Side-chain requirements for a nanobody against a charged helical surface

A helical surface that mixes acidic, basic and nonpolar side chains poses a difficult chemical problem, because a binder must cover the nonpolar patches without stripping water from charges it cannot pair. The site studied here was such a surface, on the fatty acyl-CoA reductase wat from Trichonephila, and the sequence used may represent a single domain of that protein. All structures and binding outcomes were computational predictions, and none was measured.

Target sequence: MSDEQKESIKVARGRVKASLTRLENGVDNLNLKNEILIRLQILQELIADFERLDAELRAEESEIVDFEKRYFDLKLKFKDKIDKVIDASCSINVGGQNISIALSKE

Starting nanobody sequence: QVQLQESGGGLVQAGGSLRLSCAGSGRFSSIAFVAWFRQAPGKEREFVSSIDWDDGFAVYRDSVKGRFTIARDNAANAVYLQMNSLKPEDTAVYYCAALDRSSRRRYWGQGTQVTVSS

Folding the sequences together gives this model.
Amino acid sequence: MSDEQKESIKVARGRVKASLTRLENGVDNLNLKNEILIRLQILQELIADFERLDAELRAEESEIVDFEKRYFDLKLKFKDKIDKVIDASCSINVGGQNISIALSKE
Amino acid sequence: QVQLQESGGGLVQAGGSLRLSCAGSGRFSSIAFVAWFRQAPGKEREFVSSIDWDDGFAVYRDSVKGRFTIARDNAANAVYLQMNSLKPEDTAVYYCAALDRSSRRRYWGQGTQVTVSS
């Protein structure tokens, strides 16, 4: 692999890291199930892209351990938020009728 | 601390199928994901598929989507790659790799050869 090809891979890997940073910065503002699910899908694509790019580099240049830690921490935050949204969509009794309110219904 | 051994490779005609196995031993309690990579002669190692060890979410390289299926058996510390509709460009040594959060290391198997003849 040429130095130019290696540098191109590192640049692409850097863009994946920037995308992860954007997801990390926005997670606390997410309150809707569908928004969380979309970002969880994006997050899964980021780890796949990062792994593919990082695997082309030598072991001493690999950042997969650090990236995976950030990915996993963020995945746990998304899953916790999904659980809280599901719990908040419990039925409530209004006028003797159960009415289901889903916070993620948009 | 994690040891991986691939098996199931071999010679197959184009359009055929193979099932690869990755048997793990050692401590799997903190494995993040297990992935398959492949490397053809004179080419760089490339990602093929991965599976999240906790929830089973699978990811595939675009060129293998619909043809390859990854699966895990947590109780057996094993991961499988079902490869269908094989093409000559799938010819490579296939490696499984496990990322361990606790040791902060990726562990690799020794590889299994897959050869697809036209």

Residues were numbered sequentially along each chain, without an antibody numbering scheme. Each variant carried a mutation in the nanobody and was compared with the baseline, the best design up to that point.

The first mutation, V59I, altered a CDR2 valine that rested against target A48. Introduced into this binder, it was a predicted setback for binding. The variant could not be placed reliably on the target, so no contacts explained the result, although the extra carbon may have crowded a close approach to the helix.

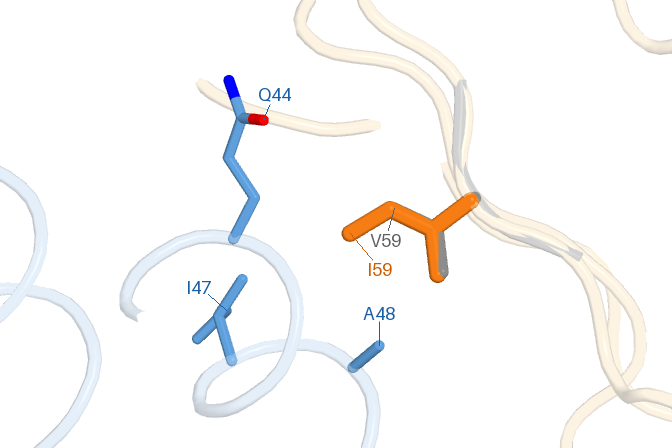
V59I is overlaid on the earlier design's pose near target Q44, I47 and A48, with the old side chain gray, the new one orange and target residues blue. Here and below, any dashes link polar atoms that lie close in one sampled model; the description keeps to bonds found in a majority of the models.

F57L replaced a CDR2 phenylalanine lying against target Q44. Modeling suggested that it greatly loosened binding relative to the baseline. No dependable binding geometry emerged. A flat ring may cover the glutamine in a way that a smaller, branched side chain cannot.

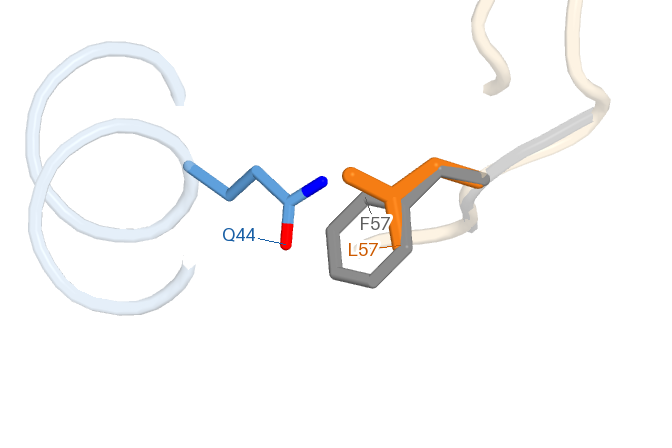
F57L is superimposed on the earlier design's pose beside target Q44.

F33R put a positive charge in CDR1, where phenylalanine had contacted target I47 and E68. The variant behaved as a much improved binder in the prediction and became the baseline. R33 kept the contact with E68 and formed a salt bridge with target E51, while framework F47 gained contact with target A55. Arginine probably suited this acidic spot because its long stem preserved packing while its tip paired with a carboxylate.

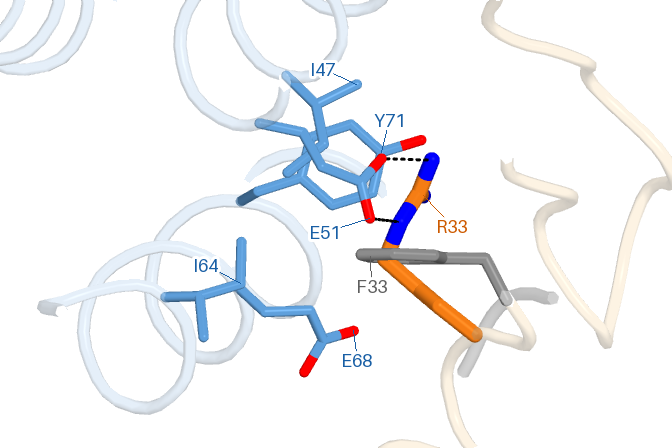
F33R is shown with target I47, E51, I64, E68 and Y71.

D52Y changed a CDR2 aspartate that, in the new baseline, made a hydrogen bond to target Y71 and a salt bridge with target K75. It was likely a major setback. The placement of the nanobody became uncertain, plausibly because a bulky neutral ring could not replace a compact partner for the lysine.

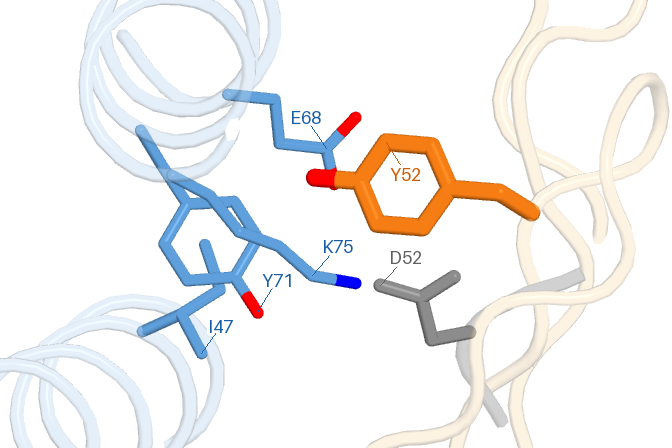
D52Y is shown with target I47, E68, Y71 and K75.

D52R reversed the charge of the same aspartate, the partner of target Y71 and K75. This mutation was predicted to be a severe setback for binding. Again no trustworthy complex was obtained. Arginine would both forfeit the salt bridge and bring like charges together near K75.

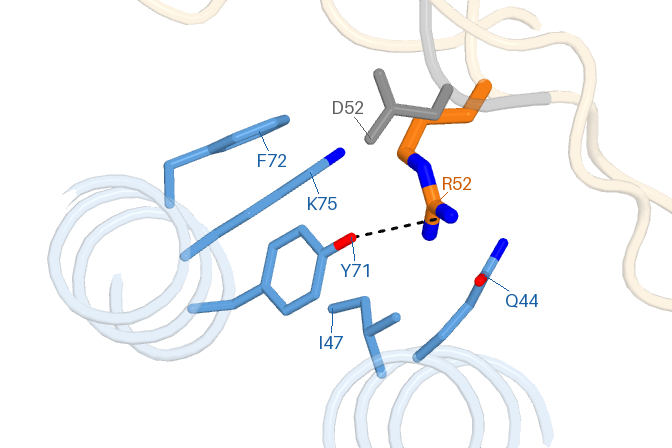
D52R is shown among target Q44, I47, Y71, F72 and K75.

R33S shortened the arginine that paired with target E51 and leaned on target E68. The calculation indicated much looser binding than for the baseline. The variant had no well-defined position on the target, and serine presumably lacked both the reach and the charge to engage these glutamates.

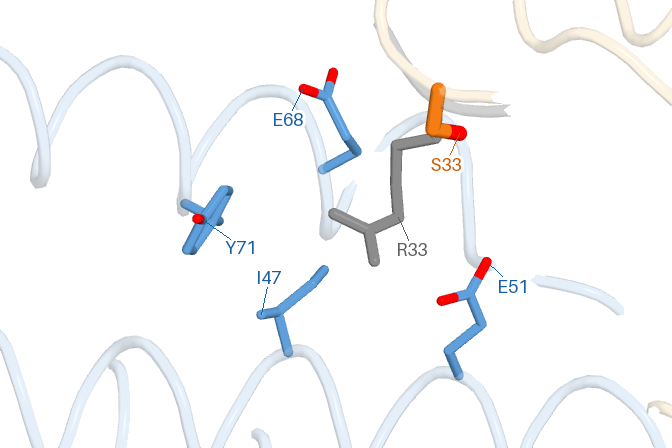
R33S is overlaid on the earlier design's pose with target I47, E51, E68 and Y71.

S50Q lengthened a CDR2 serine that was hydrogen-bonded to target E51. The modeled variant behaved as a badly compromised binder. Q50 still touched E51, but the hydrogen bond was gone. The short hydroxyl seemed to lie at the proper distance from the carboxylate, which a longer donor could overshoot.

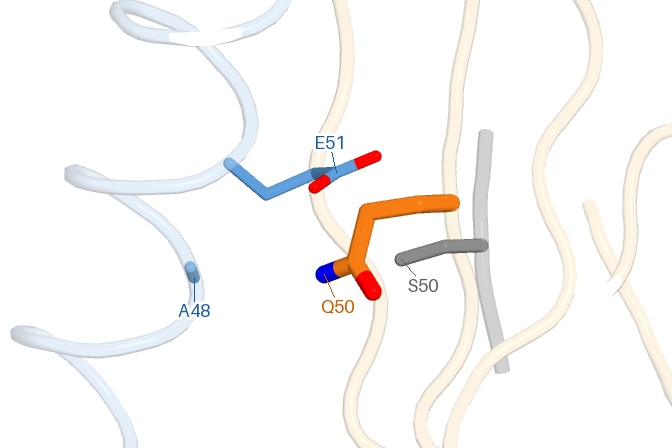
S50Q is shown beside target A48 and E51.

F57W enlarged the aromatic ring that lay against target Q44. For predicted binding it was essentially a wash, and the baseline retained phenylalanine. W57 kept the contact with Q44. Together with the leucine result, this suggested that an aromatic face mattered here more than its exact size.

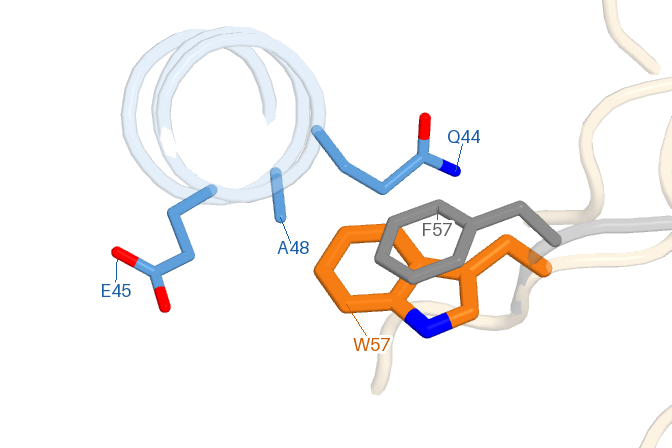
F57W is shown with target Q44, E45 and A48.

R104G removed a CDR3 side chain that contacted target V65 and formed a salt bridge with target D66. Introduced into the baseline, it was a predicted improvement for binding and was carried forward alongside F33R. G104 only grazed V65, but framework Y60 gained a backbone hydrogen bond to target R52. The lost salt bridge was apparently dispensable, and reduced bulk or greater loop flexibility may have let the nanobody settle more favorably.

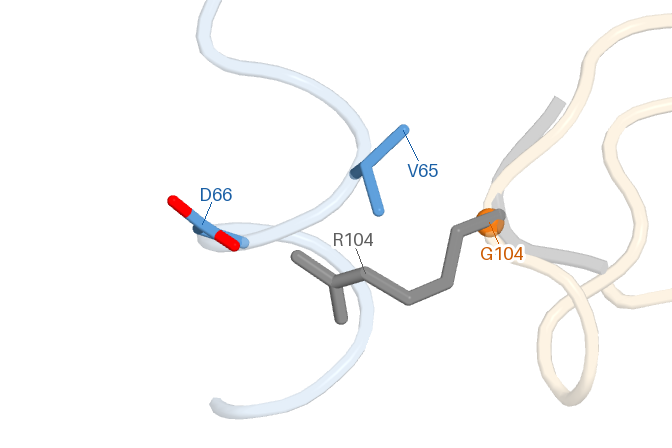
R104G is shown beside target V65 and D66.

G104Y placed a ring where the new glycine made only slight contact with target V65. Modeling suggested that it loosened binding sharply compared with the baseline. No reliable arrangement was found. A rigid ring may have been harder to accommodate here than either glycine or the flexible arginine.

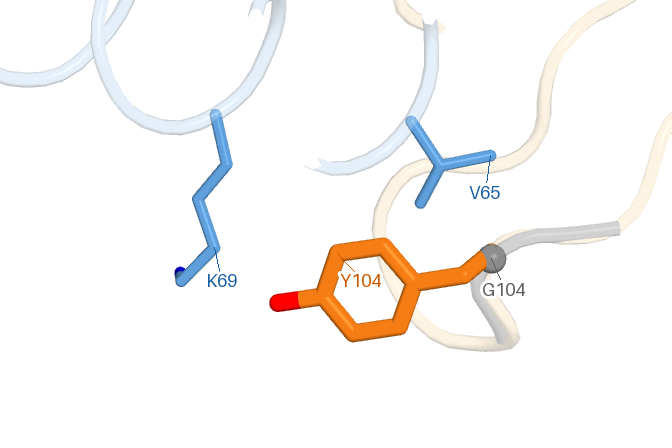
G104Y is superimposed on the earlier design's pose near target V65 and K69.

R33L substituted a nonpolar side chain for the arginine engaging target E51 and E68. The variant was computed to be a heavily compromised binder. Its docking was uncertain, but the result implied that hydrocarbon packing alone could not replace the charge pair with E51.

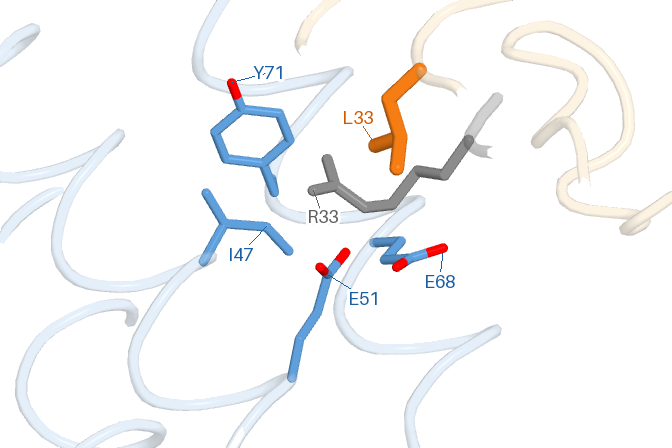
R33L is shown with target I47, E51, E68 and Y71.

R33F restored the original phenylalanine in place of the arginine contacting target E51 and E68, now with G104 present. It was likely a large setback. The complex could not be modeled with confidence. The advantage of arginine thus held with either residue at position 104, probably because of its positive charge.

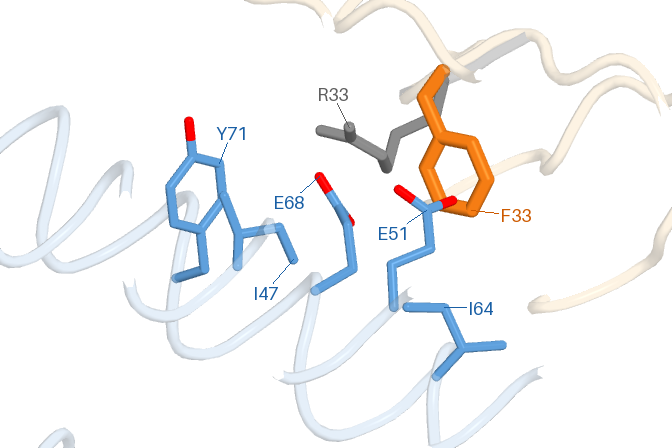
R33F is overlaid on the earlier design's pose with target I47, E51, I64, E68 and Y71.

A32T added a hydroxyl and a methyl group to a CDR1 alanine resting on target E68. In this binder it was a substantial setback for predicted binding. T32 hydrogen-bonded to E68 and touched target F72, and salt bridges appeared from nanobody E44, D54 and R101 to target R58, K79 and D73, respectively. However, R101 lost its salt bridge with E68, and nanobody Y60 lost its backbone hydrogen bond to target R52. The branched residue seemed to shift the interface into an arrangement whose new contacts did not repay those losses.

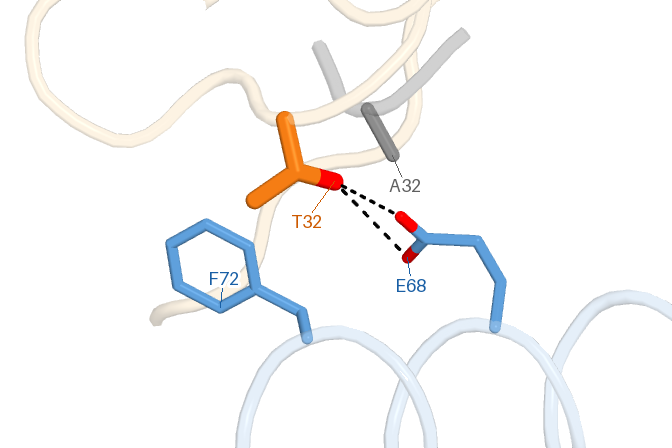
A32T is shown beside target E68 and F72.

G104F introduced phenylalanine at the glycine that skimmed target V65. The computation pointed to far looser binding than for the baseline, and it yielded no credible placement. The resemblance to G104Y suggested that the ring itself, or the loss of glycine's backbone freedom, was responsible, rather than tyrosine's hydroxyl.

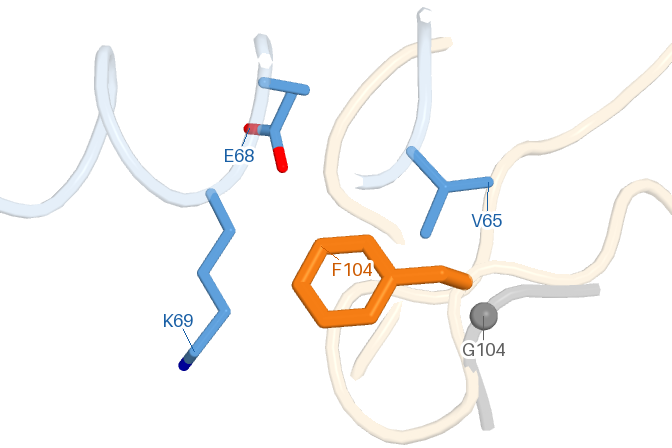
G104F is superimposed on the earlier design's pose near target V65, E68 and K69.

D52Q exchanged the aspartate bonded to target Y71 and K75 for a longer, neutral amide. In the model, the variant behaved as a strongly compromised binder. Q52 lay against Y71 and kept the hydrogen bond, but the salt bridge disappeared. Nanobody R33 also traded contact with target E68 for I47, and the Y60 backbone bond to target R52 was lost. All the replacements at position 52 were therefore consistent with a need for a short, negatively charged side chain.

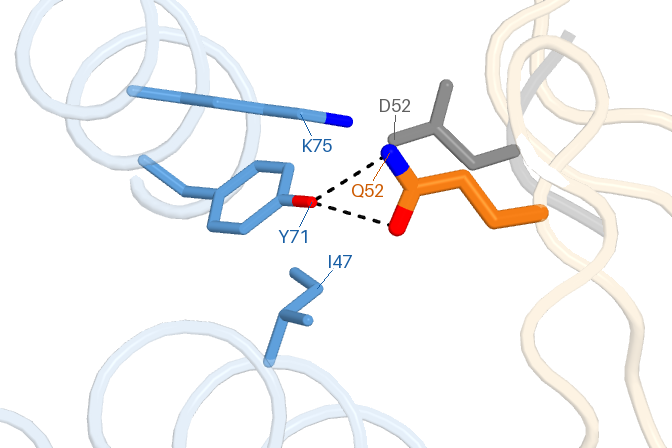
D52Q is shown with target I47, Y71 and K75.

R101K kept the charge of a CDR3 arginine that formed a salt bridge with target E68 and lay against target F72. It was likely a serious setback, with no convincing bound orientation. Charge alone appeared insufficient, perhaps because the flat guanidinium group can both pair with a carboxylate and cover an aromatic ring, whereas lysine does the latter poorly.

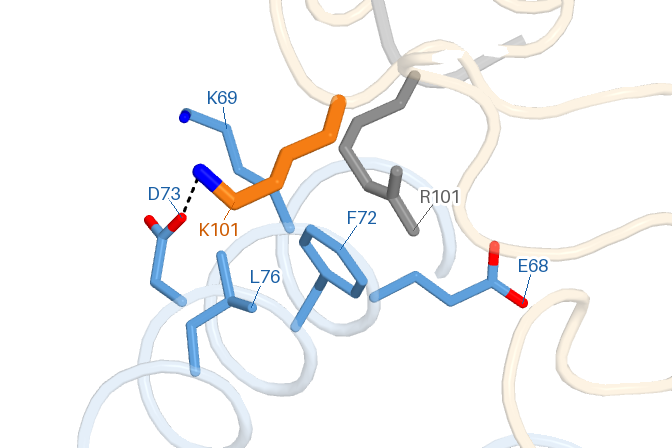
R101K is shown among target E68, K69, F72, D73 and L76.

The best design overall was F33R/R104G. It was predicted to bind far better than the starting nanobody, although its modeled interface was only moderately confident.

Final nanobody sequence: QVQLQESGGGLVQAGGSLRLSCAGSGRFSSIARVAWFRQAPGKEREFVSSIDWDDGFAVYRDSVKGRFTIARDNAANAVYLQMNSLKPEDTAVYYCAALDRSSGRRYWGQGTQVTVSS

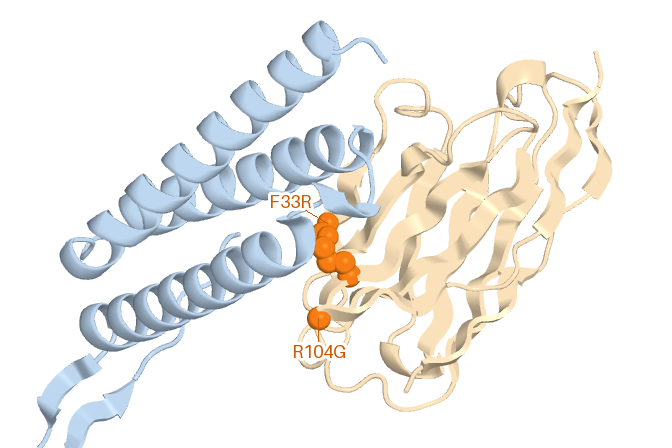
The final complex is shown with the target pale blue, the nanobody pale orange and the side chains that differ from the start as orange spheres.

Taken together, the predictions favored charge pairing by side chains of the appropriate length and shape. Target E51 and E68 were best served by arginines at nanobody positions 33 and 101, with S50 donating a hydrogen bond to E51, while target Y71 and K75 called for aspartate at position 52. Around these, the models preferred phenylalanine or tryptophan at 57 against target Q44, valine at 59 against target A48, alanine at 32 and glycine at 104. Nanobody F47, D55, Y60, R61 and L99 also contacted the target but were not varied. The predictions argued against removing the charges at 33 and 52, substituting lysine at 101 or leucine at 57, enlarging 32, 50 or 59, and placing an aromatic ring at 104.